# Tuning a nanobody against Magelona berkeleyi hemerythrin

The target, hemerythrin from Magelona berkeleyi: MPSYKCPEPYVWDCSFRTFYQQIDEDHKGLFLATFTVAAFPFSKSALKNLNAVMIQHFVNEENIMKRAEYVGFPEHKKIHDEFLAKLAGFSCPVGQGDIDFAKQWLVDHVKNIDFKYKRQL

The starting nanobody (numbered sequentially, not by an antibody scheme): EVQLVESGGGLVQAGDSLRLSCTASGRTSSILLMAWFRQAPGKEREFVSVIAPVFGVTDYADSVRGRFSISADSAKNTVYLQMNSLKPEDTAVYYCAVMNALYDRGTRKPEHYSHWGQGTQVTVSS

Predicted complex (target, then binder):
């Protein structure tokens, strides 16, 4: 799967649009939450917030996929579960490697994995 | 372009409180962080406090932790610095600054902030 360039500043832009309003709004929050951990690597509350918004977004997105009977849902959910397991292993101060991983993962996940469901939900 | 206007500075006695305000105007949608820095005569500009306004995540310089509190009112594009238990060492020009990009993990470094206010003088007499 291709690796995409992280935006600078690290914020959601129109290139990430899935055209599903709830999902796109969730993604804006994920970019901001990820940026906030990068900006405050010592903050336990920033990391807790990233975990919380990521979990809530994955629940929302997976429910949309299930309701649409999206054929890619089981594989997509596995990717979500693996990332949450990785994210749960982060601890403060969050290391630069973990920050870079999370930033790159989100960009690549939206464009490689989420884009597969365009026009199918 | 973002414009920042600080207010609330003044002359007070040690132990007093002051509340500084900084209001952002213009293209404010790109603001990710808002911060306060200060500069005493003959010294370099030093970090005081920073907030990520959307999530309320904050950080403080050790010299002010427990005495100063930063908060934001997103509806007014305004950040506040509540300064309690002021000391003569807090005497400085206080600057508001905004960050609209994070290229590395330097929230305390003034060179990473893109827009600055003109400053407001705080003088604490002993």
């Amino acid at each position: 799967m291709p690796s995409y360039k992280c935006p600078e500043p690290y914020v959601w832009d129109c290139s990430f649009r899935t055209f599903y309003q709830q999902i796109d709004e969730d993604h804006k929050g994920l970019f901001l939450a990820t940026f906030t951990v990068a900006a405050f690597p010592f903050s336990k509350s920033a990391l807790k917030n990233l975990n919380a918004v990521m979990i809530q977004h994955f629940v929302n997105e997976e429910n949309i996929m299930k309701r649409a009977e999206y054929v890619g849902f089981p594989e997509h959910k596995k990717i979500h579960d693996e990332f949450l397991a990785k994210l749960a292993g982060f601890s403060c101060p969050v290391g630069q490697g973990d920050i870079d991983f999370a930033k790159q993962w989100l960009v690549d996940h939206v464009k490689n994995i989420d884009f597969k469901y365009k026009r199918q939900l | 372009e973002v414009q920042l206007v600080e207010s609330g500075g003044g002359l007070v006695q040690a132990g007093d409180s002051l509340r500084l305000s900084c209001t952002a105007s213009g293209r404010t949608s790109s603001i990710l962080l808002m911060a306060w820095f200060r500069q005493a005569p003959g010294k370099e500009r030093e970090f005081v406090s920073v907030i990520a306004p959307v999530f309320g995540v904050t950080d403080y310089a050790d010299s002010v932790r427990g005495r100063f509190s930063i908060s934001a009112d997103s509806a007014k594009n305004t950040v506040y610095l509540q300064m309690n238990s002021l000391k003569p060492e807090d005497t400085a020009v206080y600057y508001c600054a905004v960050m609209n990009a994070l290229y590395d993990r330097g929230t305390r470094k003034p060179e990473h902030y893109s827009h600055w206010g003109q400053g407001t003088q705080v003088t604490v007499s002993s």

Every structure and outcome described here was computed, and none was measured in an experiment.

## 1. Leucine 32 to methionine

The first mutation, leucine 32 to methionine in the binder's CDR1, was predicted to be neutral. Leu32 lay against the target's Val11 and Phe35, whereas Met32 kept only Phe35. Both side chains are hydrophobic and similar in volume, which may be why the exchange was tolerated. The starting design remained the running best.

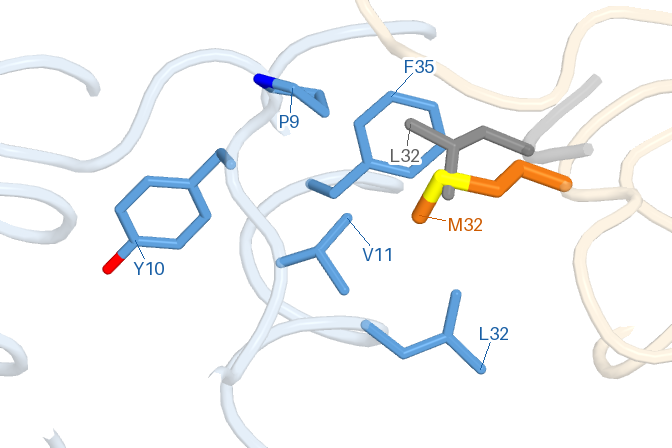
Leucine 32 to methionine near the target's Val11 and Phe35, with the old side chain in gray, the new one in orange and target residues in blue. In every panel, a dashed line is a polar contact in that particular model; the text counts only contacts that most of the models share.

## 2. Alanine 101 to glycine and leucine 102 to phenylalanine

This mutant changed alanine 101 to glycine and leucine 102 to phenylalanine, both in CDR3, and the modelled interface improved. Ala101 had rested on the target's Pro9, which Gly101 only grazed. Leu102 had met the target's Phe35 and Ala39, while Phe102 reached Pro9, Phe35 and Ala38.

The ring may have taken over the proline contact, or glycine may have let the loop settle differently; neither mutation was tested alone. Both were carried forward.

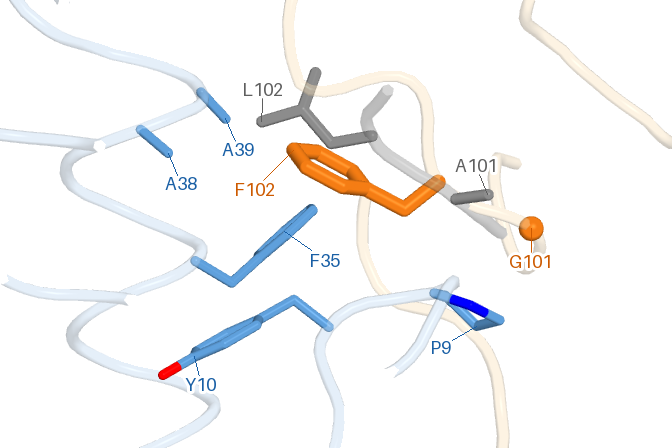
Alanine 101 to glycine and leucine 102 to phenylalanine, with the target's Pro9, Phe35, Ala38 and Ala39.

## 3. Phenylalanine 102 to histidine

Predicted affinity increased on changing the binder's phenylalanine 102 to histidine. Where Phe102 had packed against the target's Pro9, Phe35 and Ala38, His102 merely brushed Glu8 and Pro9, so the contacts did not explain the gain. One possibility is that a smaller, more polar ring was easier to leave partly in water near the acidic Glu8. This mutant became the running best.

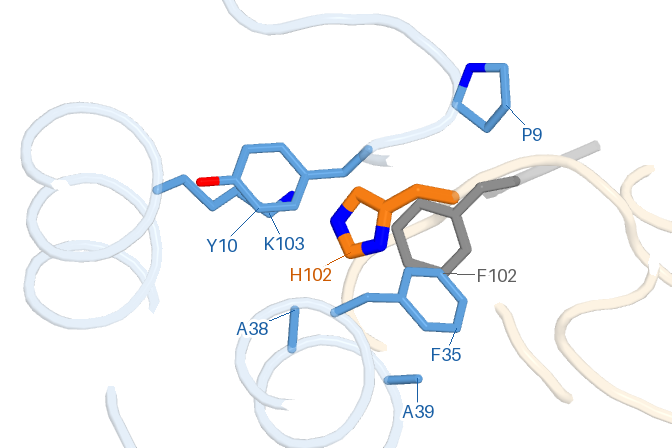
Phenylalanine 102 to histidine beside the target's Pro9, Phe35 and Ala38.

## 4. Glycine 56 to serine and aspartate 104 to tryptophan

Mutating glycine 56 to serine in CDR2 and aspartate 104 to tryptophan in CDR3 was predicted to be beneficial. Position 56 had no lasting contact with the target before or after. Asp104 had touched the target's Ala38 and formed a salt bridge with its Lys103. Trp104 gave up that bridge and spread across Phe35, Ala38 and Ala39.

Alanines leave room for a broad indole ring, and covering nonpolar surface can be worth more than an exposed charge pair. Tryptophan was thus the likelier contributor, although an effect of serine on loop shape could not be excluded. Both mutations entered the running best.

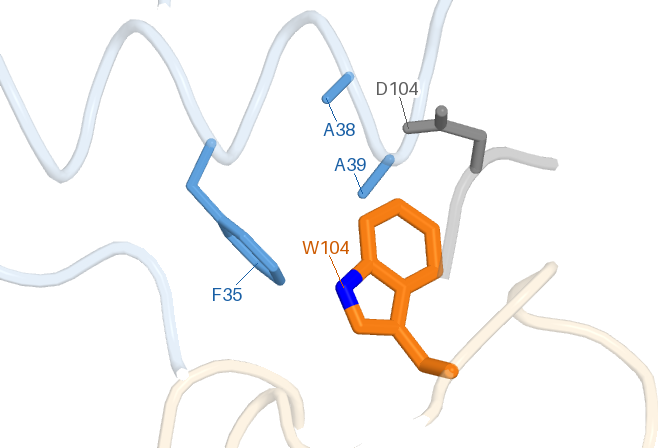
Aspartate 104 to tryptophan at the target's Phe35, Ala38 and Ala39, with the old binder laid onto the new pose.

## 5. Threonine 107 to serine

With threonine 107 changed to serine in CDR3, the modelled interface deteriorated sharply. Thr107 had sat against the target's Ala39, and Ser107 instead made a hydrogen bond to that residue's backbone. Serine keeps the hydroxyl but lacks threonine's methyl group, so the new bond apparently did not repay the lost packing. Thr107 was retained.

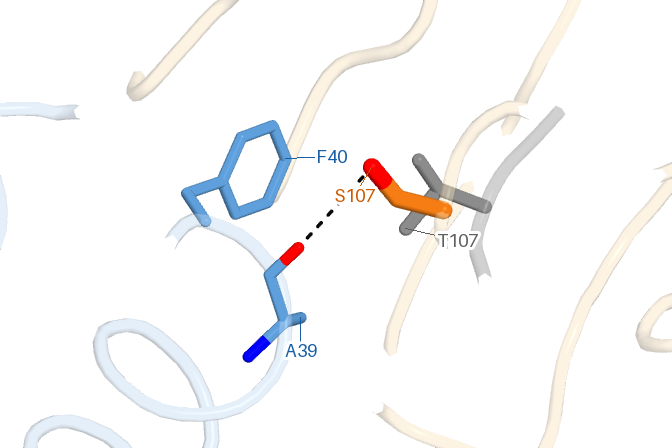
Threonine 107 to serine next to the target's Ala39 and Phe40.

## 6. Valine 50 to methionine and valine 57 to tyrosine

The CDR2 mutant combining valine 50 to methionine with valine 57 to tyrosine was expected to be a much weaker binder. Both valines had touched the target's Phe40, and Val57 also met Thr36 and Ala46. The mutant could not be placed reliably on the target, leaving its contacts unknown. Larger side chains may have crowded Phe40, but the loss could not be assigned to either one. The running best kept both valines.

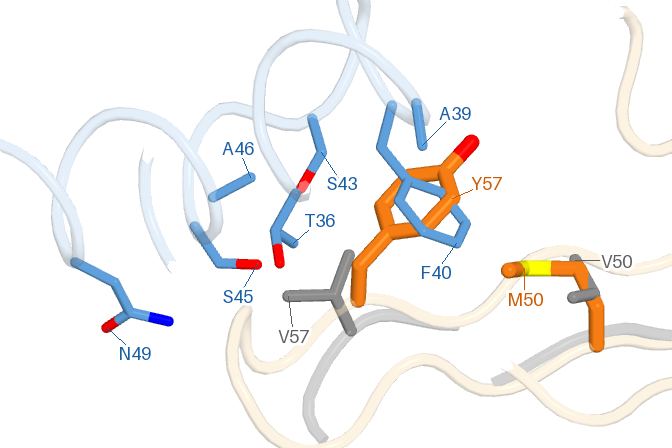
Valine 50 to methionine and valine 57 to tyrosine, laid onto the earlier design's pose near the target's Thr36, Phe40 and Ala46.

## 7. Histidine 102 to phenylalanine

Returning the binder's histidine 102 to phenylalanine was predicted to be strongly deleterious. In the running best, which now contained Trp104, His102 rested on the target's Pro9. Phe102 only skimmed Glu8 and Pro9 and did not regain its earlier contacts with Phe35 and Ala38, perhaps because tryptophan occupied that surface. Histidine had now been preferred both with and without Trp104, and it stayed.

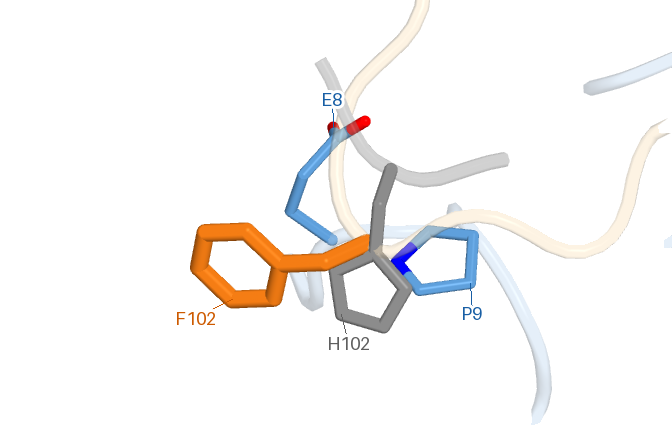
Histidine 102 to phenylalanine alongside the target's Glu8 and Pro9.

## 8. Histidine 102 to phenylalanine and tryptophan 104 to aspartate

When CDR3 was changed from histidine 102 to phenylalanine and from tryptophan 104 to aspartate, predicted affinity decreased greatly. Position 102 traded its packing on the target's Pro9 for a glancing contact with Glu8. Position 104 lost Phe35, Ala38 and Ala39, and the aspartate scarcely reached the target's Lys103.

Lost nonpolar contact was a plausible cause. However, Phe102 alone had already been very costly, so this mutant did not establish the separate value of tryptophan. Neither mutation was kept.

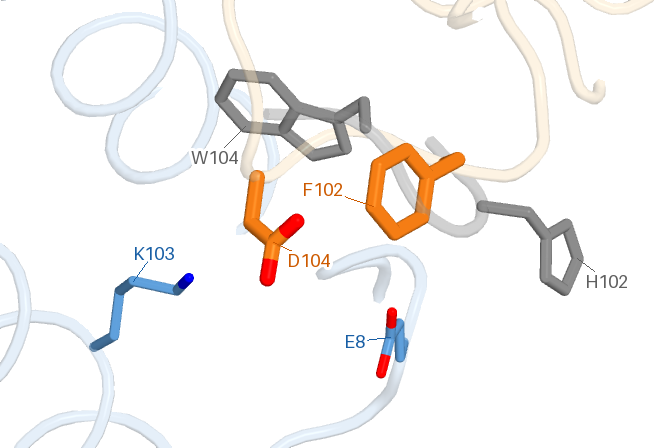
Histidine 102 to phenylalanine and tryptophan 104 to aspartate near the target's Glu8 and Lys103, with the old binder laid onto the new pose.

## 9. Phenylalanine 55 to leucine and aspartate 59 to serine

Two CDR2 mutations, phenylalanine 55 to leucine and aspartate 59 to serine, made the modelled interface deteriorate severely. Phe55 had spanned the target's Leu32, Ala33, Thr36 and Asn49, all in helices, while Leu55 held only Thr36 and Asn49. Ser59 still met the target's Phe40, as Asp59 had.

The contacts pointed toward leucine's shorter reach, though serine could have shared the responsibility. The running best was unchanged.

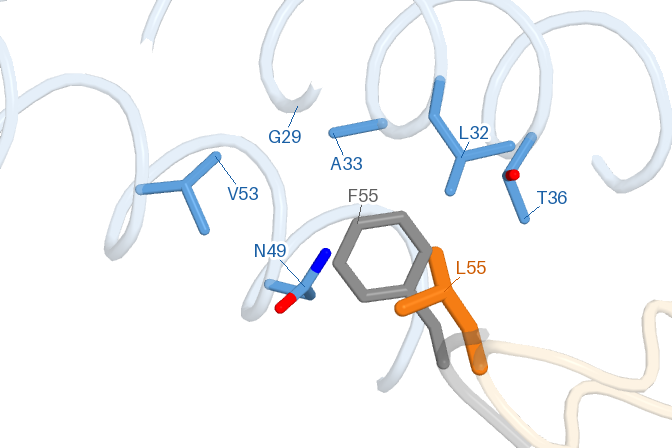
Phenylalanine 55 to leucine among the target's Leu32, Ala33, Thr36 and Asn49.

## 10. Leucine 33 to isoleucine

Changing leucine 33 to isoleucine in CDR1 was expected to give a far weaker binder. Leu33 had bridged the target's Phe35 and Phe40, but Ile33 touched Phe35 alone. These isomers are similarly hydrophobic, so shape probably mattered: isoleucine branches nearer the backbone and presents a narrower tip. Leucine was retained.

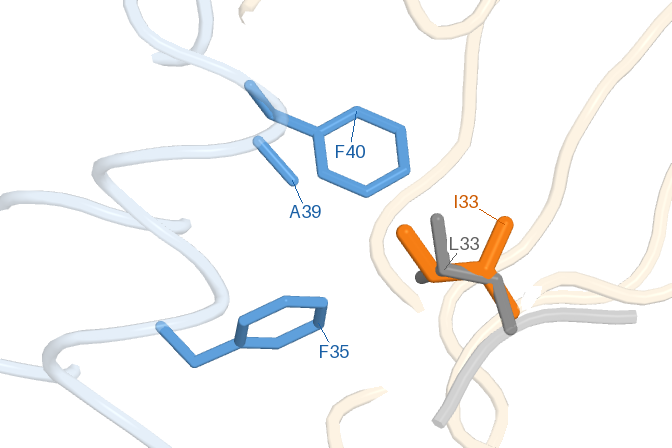
Leucine 33 to isoleucine with the target's Phe35, Ala39 and Phe40.

## 11. Aspartate 59 to glycine

Predicted affinity decreased with the mutation of aspartate 59 to glycine in CDR2. Asp59 had leaned on the target's Phe40, and Gly59 hardly reached it. Even a charged residue can provide packing through its carbon atoms, and removing the side chain probably left part of the ring uncovered. The mutant was set aside.

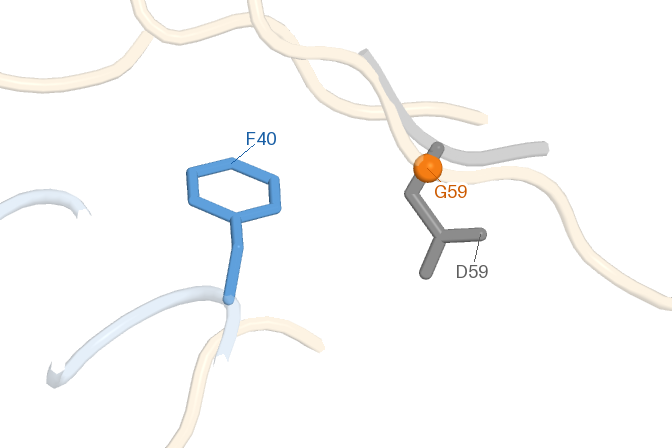
Aspartate 59 to glycine beside the target's Phe40.

## 12. Valine 50 to isoleucine

The binder mutation valine 50 to isoleucine was predicted to be highly deleterious. Both residues lay against the target's Phe40, so the contacts alone gave no explanation. If valine already filled the available space, one extra methylene group could have disturbed the fit around the ring. Val50 stayed in the running best.

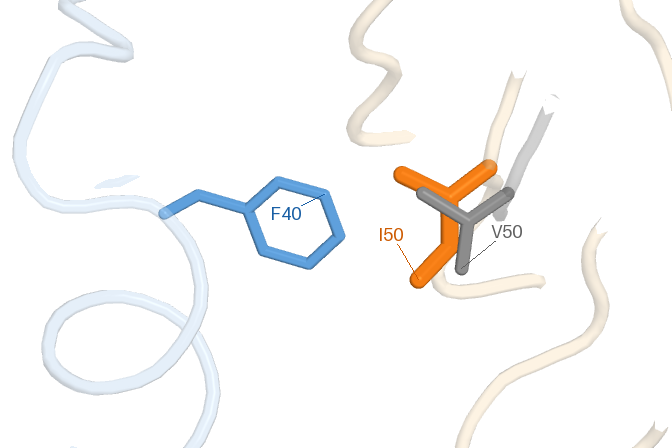
Valine 50 to isoleucine next to the target's Phe40.

## 13. Leucine 33 to aspartate and glycine 101 to asparagine

This mutant paired leucine 33 to aspartate in CDR1 with glycine 101 to asparagine in CDR3, and its predicted affinity decreased steeply. Leu33 had engaged the target's Phe35 and Phe40, while Gly101 lightly touched Glu8, Pro9 and Phe35. No dependable arrangement emerged for the mutant complex.

A carboxylate would be costly to bury between aromatic rings, and asparagine might not have fitted where glycine did, but both explanations remained conjecture. Neither mutation was carried forward.

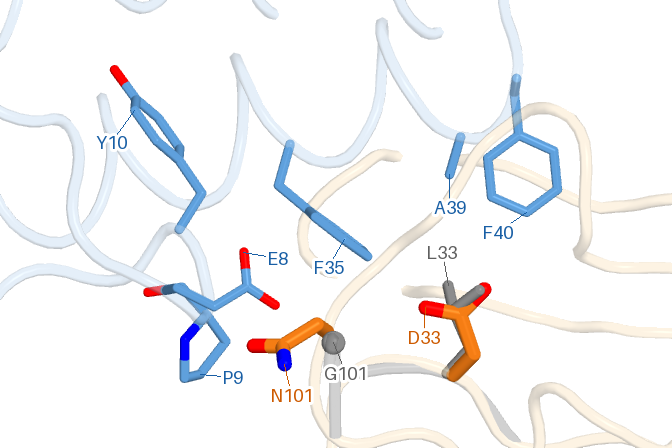
Leucine 33 to aspartate and glycine 101 to asparagine, laid onto the earlier design's pose near the target's Glu8, Pro9, Phe35 and Phe40.

## 14. Valine 50 to tyrosine

The modelled interface deteriorated greatly on changing the binder's valine 50 to tyrosine. Val50 had adjoined the target's Phe40, but the mutant's placement was too uncertain to assign new contacts. Together with isoleucine and the paired methionine mutation, this suggested that the site had little room for anything larger than valine. The running best stood.

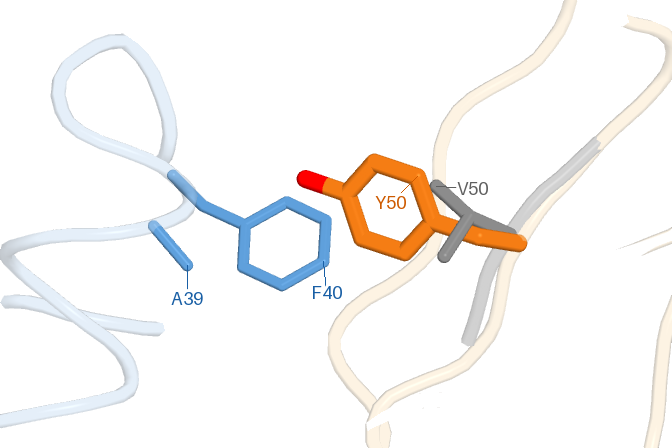
Valine 50 to tyrosine, laid onto the earlier design's pose by the target's Ala39 and Phe40.

## 15. Leucine 33 to methionine and glycine 101 to arginine

A nanobody carrying leucine 33 to methionine and glycine 101 to arginine was expected to be a much weaker binder. It yielded no trustworthy pose, so it was unclear whether methionine preserved leucine's contacts with the target's Phe35 and Phe40. Methionine may have fitted those rings less well, or arginine may have been too bulky where glycine had skirted Glu8, Pro9 and Phe35. Both mutations were discarded.

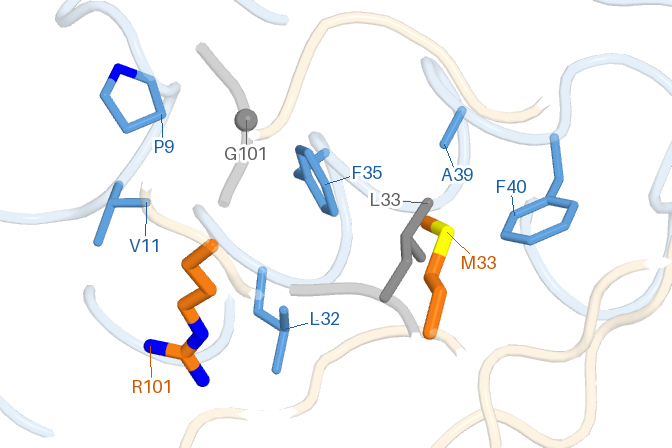
Leucine 33 to methionine and glycine 101 to arginine, with the target's Pro9, Phe35 and Phe40.

## The best design and what the target favored

The best design overall was mutant 4: EVQLVESGGGLVQAGDSLRLSCTASGRTSSILLMAWFRQAPGKEREFVSVIAPVFSVTDYADSVRGRFSISADSAKNTVYLQMNSLKPEDTAVYYCAVMNGHYWRGTRKPEHYSHWGQGTQVTVSS

Relative to the start, it carried glycine 56 to serine, alanine 101 to glycine, leucine 102 to histidine and aspartate 104 to tryptophan. It was expected to be a far stronger binder, and its interface was modelled with confidence.

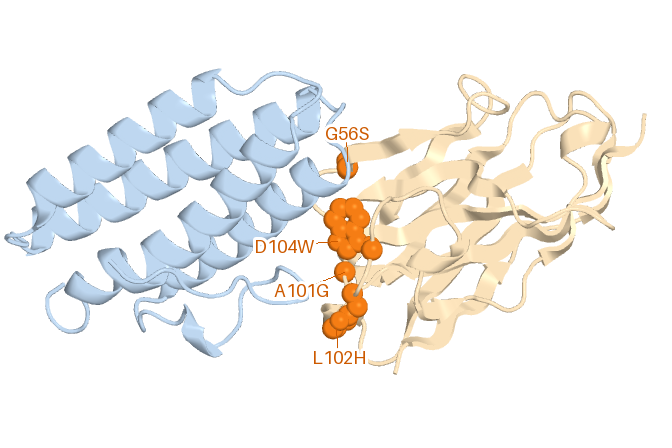
The whole final complex, with the target in pale blue, the binder in pale orange and the side chains that differ from the start as orange spheres.

The predictions favored a close, mostly nonpolar fit around the target's Phe35 and Phe40. The binder's Leu33 linked those rings, and its Val50, Ala52, Val57 and Asp59 gathered around Phe40. Single mutations supported leucine's particular shape at 33, a compact valine at 50 and aspartate over glycine at 59. Support for an aromatic ring at 55 and a small side chain at 57 came only from paired mutations. Binder position 32 accepted either leucine or methionine.

In CDR3, the predictions favored histidine over phenylalanine at 102, beside the target's Pro9, and threonine over serine at 107, against its Ala39. Glycine at 101 and a broad tryptophan at 104, covering the target's Phe35, Ala38 and Ala39, belonged to beneficial pairs, though neither was tested alone.

The changes to avoid, according to these models, were adding bulk at binder position 50, replacing Leu33, and trimming side chains that already rested on the target's Ala39 or Phe40, even in exchange for a hydrogen bond.